# Helical binder on the Crp/Fnr-family regulator from Rhodomicrobium

## The surface the binder covered

The target was a putative transcriptional regulator of the Crp/Fnr family from Rhodomicrobium, and the sequence used may be one domain of it. The binder covered a mostly helical surface. A greasy stripe ran along it through target residues L129, L133, L136, I140, V143 and L147, with charged neighbors such as R141, D144, E151 and E154. Beside the stripe lay the loop from V87 to S92 and a patch formed by R112, M115 and E116.

Target sequence: MLDHKIELLQQVPLFRGLSEELLEAIAAIGQKTFFEADAKLITEGETGSTAYLIMTGKAGCPRIEAGELYVEDLWPGTLVGELGMLVETVHSVSVTAQERLRALAFSRDAFRATMEKHPELAEHISEKLLVRLHGLAAEIRRVDGKLAEIEKSEQAA

The binder was a 65-residue minibinder with two helices at the interface. Helix 1 supplied most of the contacts, and helix 2 added a second row from E43 to K61.

Starting binder sequence: SRRRKRRLLRFLSSYIIKPALKFFLVMFKLFSFKGGSDDAVREVESLFREFAEMSSRYSEKLERA

Structures and binding outcomes alike were computed, not measured, and any of them could be wrong. Each mutant was compared with the template, meaning the best design up to that point.

## The loop side of helix 1 and the middle of helix 2

The first mutant carried K to R at position 29. Binder K29, on helix 1, lay against target V87, and its side chain hydrogen-bonded to the backbone of target E88. Against the template, K29R likely lost on binding, so K29 stayed. The modelled arginine kept both contacts, as its matching positive charge would allow, and the contacts did not explain the loss.

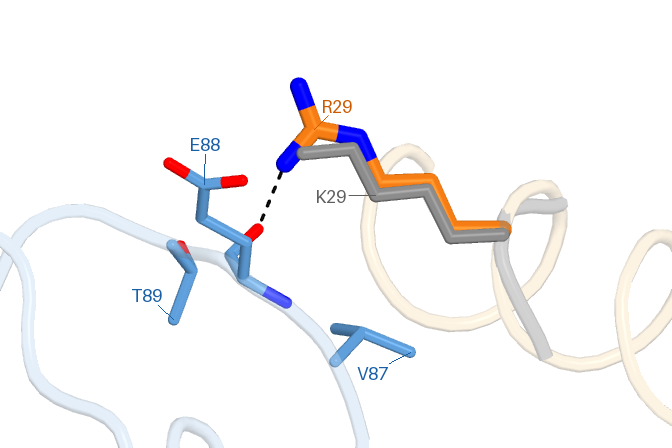
Close-up of K29R, with the old binder side chain in gray, the new one in orange and target residues V87, E88 and T89 in blue. In every panel, a dashed line is a polar contact in that particular model; the discussion ignores those that don't recur across predictions.

The next mutant joined two replacements on helix 2, V to P at position 44 and E to M at position 50. V44 made only marginal contact with target L130, while E50 formed a salt bridge with target R141. With the template as the baseline, the pair was predicted to lower affinity for the target by a wide margin, and neither was kept. The model no longer placed the binder reliably, so there were no new contacts to read. Proline fits poorly inside a helix and methionine cannot pair with arginine; either change may have done the harm.

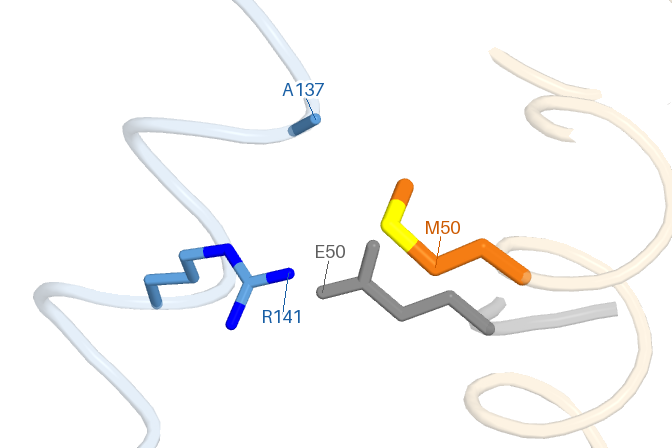
Close-up of E50M on the binder, with target residues A137 and R141.

K to R at position 29 then came back together with F to A at position 33. K29 still touched V87 and E88 of the target, and F33, further along helix 1, covered target R112, M115 and E116. Against the template, the double replacement was predicted to leave a much poorer binder, and it was dropped. Again the binder had no dependable placement. Since K29R alone had cost less, the extra loss pointed to F33A, probably because alanine is too small to replace the ring's broad contact.

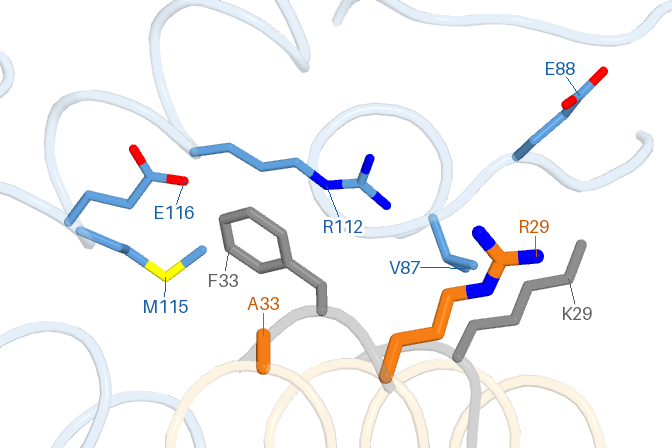
Close-up of K29R and F33A on the binder, with target residues V87, E88, R112, M115 and E116.

## Helix 1 against the leucines

The next mutant had F to I at position 23. Binder F23 sat on helix 1 among target L83, L129, R132 and L133. Binding with I23 was predicted to improve, and the replacement was carried forward into the template. Isoleucine kept L129, R132 and L133 but gave up L83. Nearby, binder M27 gained target S126 and L130, and binder L30 gained target M115. A plausible reading is that a smaller greasy side chain still suited the leucines while its neighbors settled more closely.

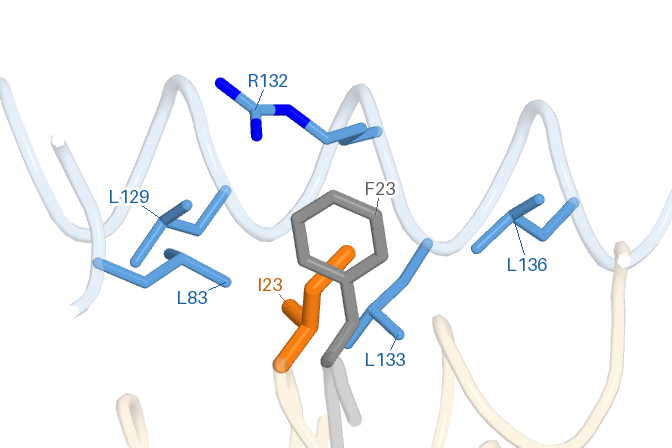
Close-up of F23I on the binder, with target residues L83, L129, R132, L133 and L136.

## Helix 2 beside the stripe, and the start of helix 1

Two helix 2 replacements followed together, E to F at position 43 and F to Y at position 51. E43 touched target L130 and hydrogen-bonded to target H134; F51 lay on target L136, A137 and I140. Against the template, this mutant likely lost heavily on binding, and the template stood. F43 still touched L130 and H134, but without the hydrogen bond, and Y51 kept only a slight contact with I140. Both changes may have hurt: one removed a polar partner for H134, the other put a hydroxyl into greasy surroundings.

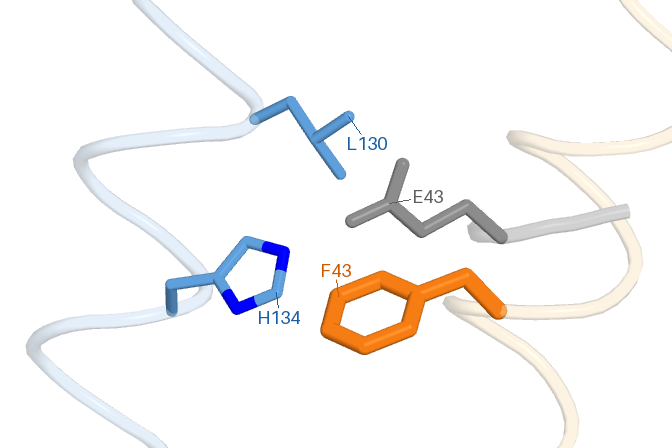
Close-up of E43F on the binder, with target residues L130 and H134.

At the start of helix 1, the next mutant changed K to E at position 5. K5 touched target L147 and formed a salt bridge with target E154. With the template as the baseline, K5E was predicted to keep affinity about level, and K5 was retained. The new glutamate sat close to target E151, which carries the same charge. That should have been unfavorable, so the contacts did not explain why the prediction held steady.

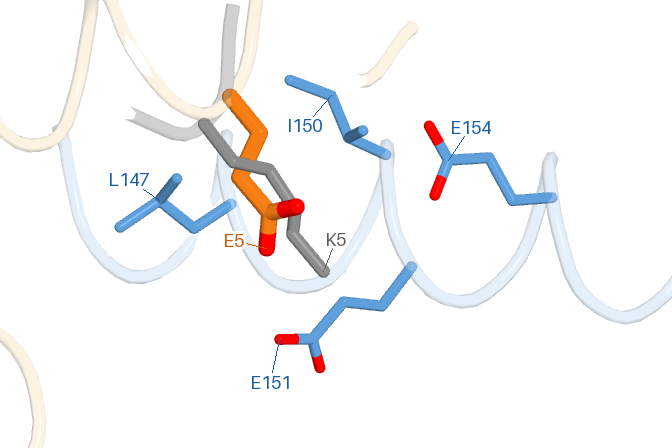
Close-up of K5E on the binder, with target residues L147, I150, E151 and E154.

Position 51 was then changed alone, F to L. F51 still lay on target L136, A137 and I140. Against the template, F51L was predicted to leave an essentially unchanged binder, and F51 remained. Leucine barely reached I140, though binder E43 gained contact with target H134 and binder M54 with target D144. Leucine's greasy character may have been enough here, even without a ring.

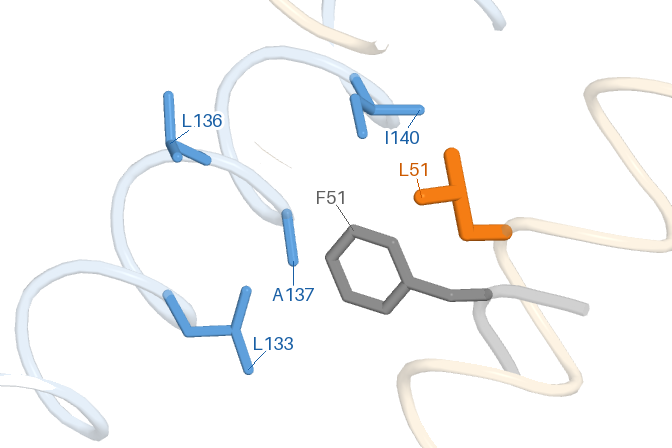
Close-up of F51L on the binder, with target residues L133, L136, A137 and I140.

## The R112 and M115 patch, and the tight face of helix 1

The next replacement was L to R at position 30. Binder L30, on helix 1, touched target M115. Binding with R30 was predicted to worsen, and L30 stayed. The arginine settled against target R112, while binder F33 lost its contacts with R112 and M115. Two positive charges side by side probably repelled each other, and the few contacts gained elsewhere did not make up for it.

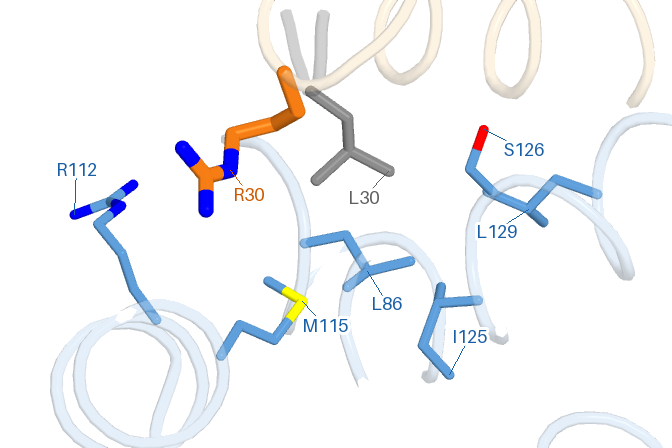
Close-up of L30R on the binder, with target residues L86, R112, M115, I125, S126 and L129.

The following mutant had A to V at position 20. Binder A20, in the middle of helix 1, only brushed target L133 and L136. Against the template, A20V likely lost on binding, and by a large margin, so A20 was kept. Valine made fuller contact with L136, yet this did not help. Its added bulk may have crowded the space between binder and target.

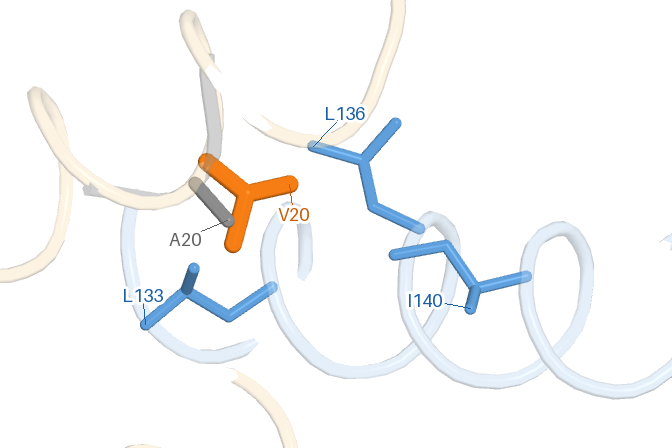
Close-up of A20V on the binder, with target residues L133, L136 and I140.

Position 33 came up again, now as F to W. F33 covered target R112, M115 and E116. With the template as the baseline, F33W was predicted to raise affinity for the target, and W33 joined I23 in the template. Tryptophan touched the same three residues, while a few lighter contacts elsewhere disappeared. Its larger aromatic surface probably covered this patch better.

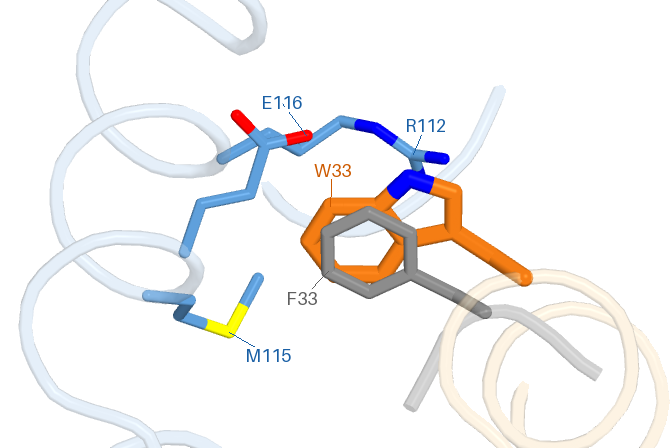
Close-up of F33W on the binder, with target residues R112, M115 and E116.

## The I140 side of helix 1

Two helix 1 replacements came next, I to Y at position 16 and M to I at position 27. I16 touched target L136, E139 and I140; M27 touched target S126, L129 and L130. Against the template, the pair was predicted to leave a far poorer binder, and neither was adopted. Y16 kept all three of its contacts, but I27 exchanged S126 and L130 for L133, and binder K29 lost its hydrogen bond to the backbone of E88. The shorter reach of isoleucine at position 27 may have contributed, though this mutant could not separate the two changes.

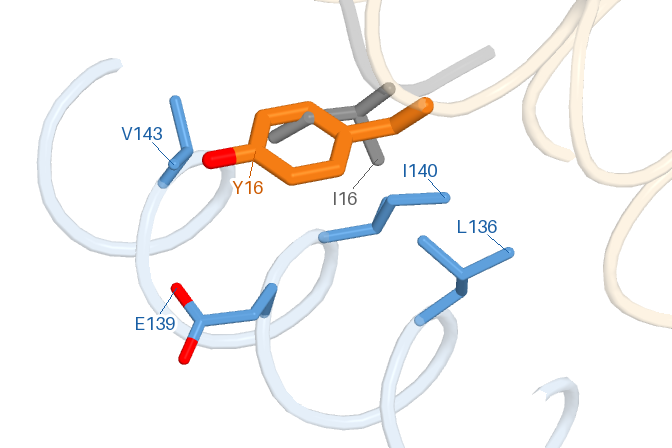
Close-up of I16Y on the binder, with target residues L136, E139, I140 and V143.

I to Y at position 16 returned with M to F at position 54 on helix 2. I16 had the same three target contacts as before, and M54 touched target I140. Binding with this pair was predicted to hold, and the template did not change. Y16 hydrogen-bonded to E139 and reached V143 but gave up L136, while F54 touched I140 and R141. Y16 was therefore tolerable in at least this pairing, perhaps because its ring offered greasy surface and its hydroxyl a polar contact. That shifted suspicion for the previous loss toward M27I, unless F54 had compensated.

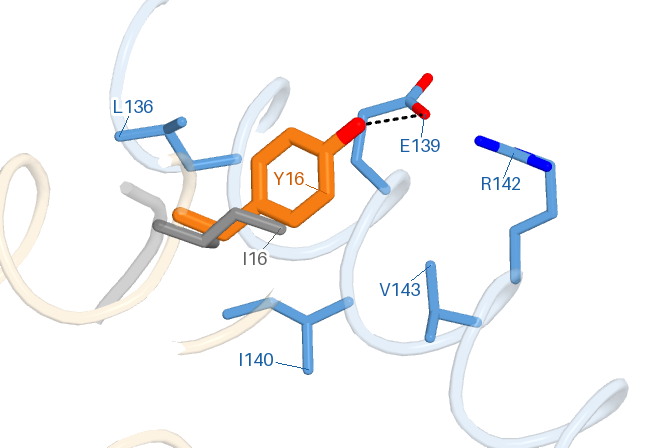
Close-up of I16Y on the binder, with target residues L136, E139, I140, R142 and V143.

The next mutant carried P to E at position 19. Binder P19 on helix 1 made only slight contact with target L136. Against the template, P19E likely tied on binding, and P19 stayed. The glutamate hydrogen-bonded to target S92, but binder L8, L12 and Y15 each lost a greasy contact. The new polar contact may simply have offset those losses.

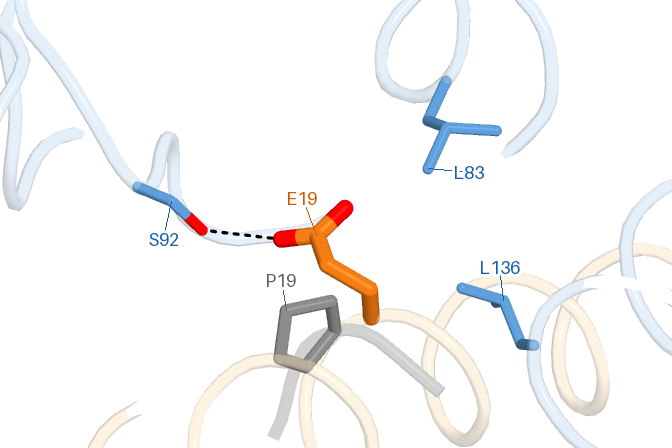
Close-up of P19E on the binder, with target residues L83, S92 and L136.

## Back to the leucines and the acidic end

I to S at position 23 was joined by F to Y at position 51. I23 lay on target L129, R132 and L133, and F51 on target L136, A137 and I140. With the template as the baseline, the pair was predicted to lower affinity sharply, and both were rejected. S23 scarcely touched L133 and L136, and Y51 kept only I140. A small polar serine was probably a poor match for the leucines, but Y51 may have shared in the loss.

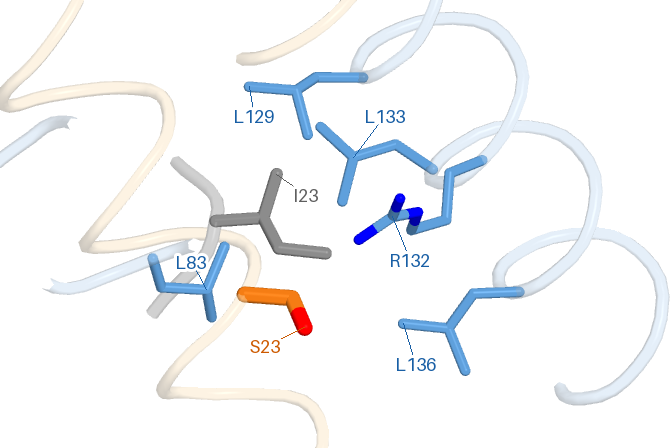
Close-up of I23S on the binder, with target residues L83, L129, R132, L133 and L136.

Position 5 was next changed from K to R. K5 formed salt bridges with target E151 and E154. Against the template, K5R was predicted to leave the binder about as good as before, and K5 was retained. Arginine kept the salt bridge with E154 and touched L147. Its unchanged positive charge fitted the level result, although the earlier K5E mutant showed that charge alone did not decide this position.

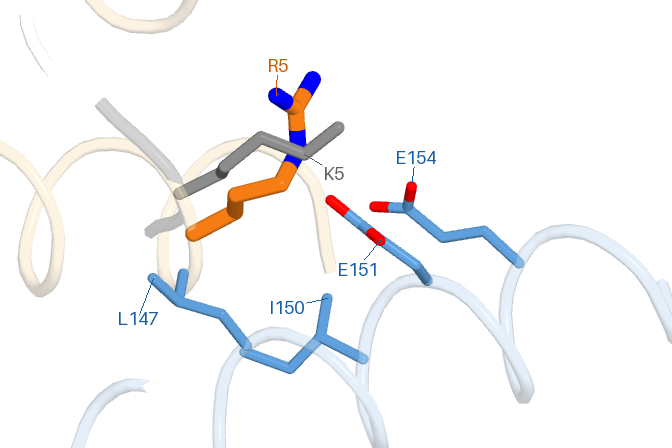
Close-up of K5R on the binder, with target residues L147, I150, E151 and E154.

Two further helix 1 replacements came together, R to L at position 10 and F to A at position 24. R10 had no lasting contact with the target, and F24 touched target L133. Binding with the pair was predicted to improve, and both entered the template. L10 still made no lasting contact, and A24 still touched L133. Binder V44, L47 and F51, all on helix 2, now reached L133 as well. The smaller alanine may have left them room, but R10L was never tested apart from it.

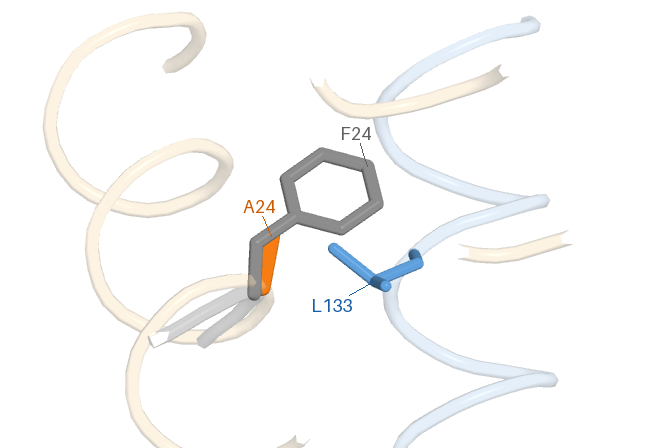
Close-up of F24A on the binder, with target residue L133.

## The final interface

The last template was the best design overall and was predicted to bind far better than the starting binder. It carried R10L, F23I, F24A and F33W.

Final binder sequence: SRRRKRRLLLFLSSYIIKPALKIALVMFKLFSWKGGSDDAVREVESLFREFAEMSSRYSEKLERA

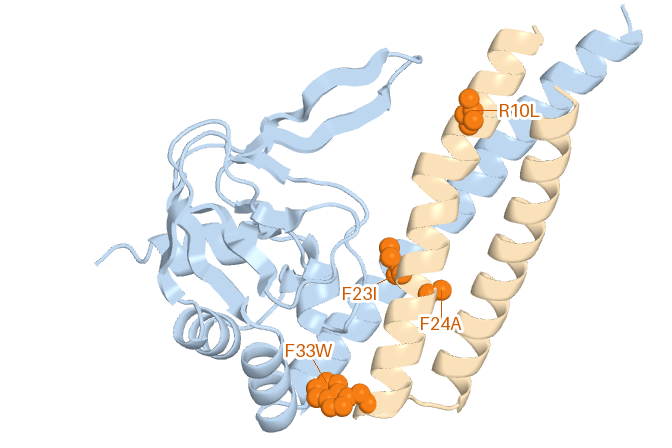
The whole final complex, with the target in pale blue, the binder in pale orange and the side chains that differ from the start as orange spheres.

## What this target wanted from a binder

The predictions favored a greasy helix 1 along the target's leucines. Position 23 suited isoleucine better than phenylalanine, and serine there went with a large loss, though alongside F51Y. Position 20 favored small alanine over valine. Alanine at position 24 belonged to a winning pair, so its own share remained open.

At the R112, M115 and E116 patch, the predictions favored a large aromatic side chain at position 33, with tryptophan ahead of phenylalanine and alanine apparently costly. Position 30 favored leucine over arginine, which faced the positive charge of R112. Lysine was the better choice at position 29, for reasons the contacts did not show.

On helix 2, position 51 accepted phenylalanine or leucine; tyrosine appeared only in two heavily losing pairs, which made it doubtful but not proven harmful. E43 and E50 had polar partners in H134 and R141, and their replacements also appeared only in losing pairs. Proline within this helix was best avoided as a precaution. Positions 5 and 19 were forgiving in the changes tried, and tyrosine at position 16 was acceptable in one pairing. M27 was safer left alone, since its one replacement came with a large predicted loss.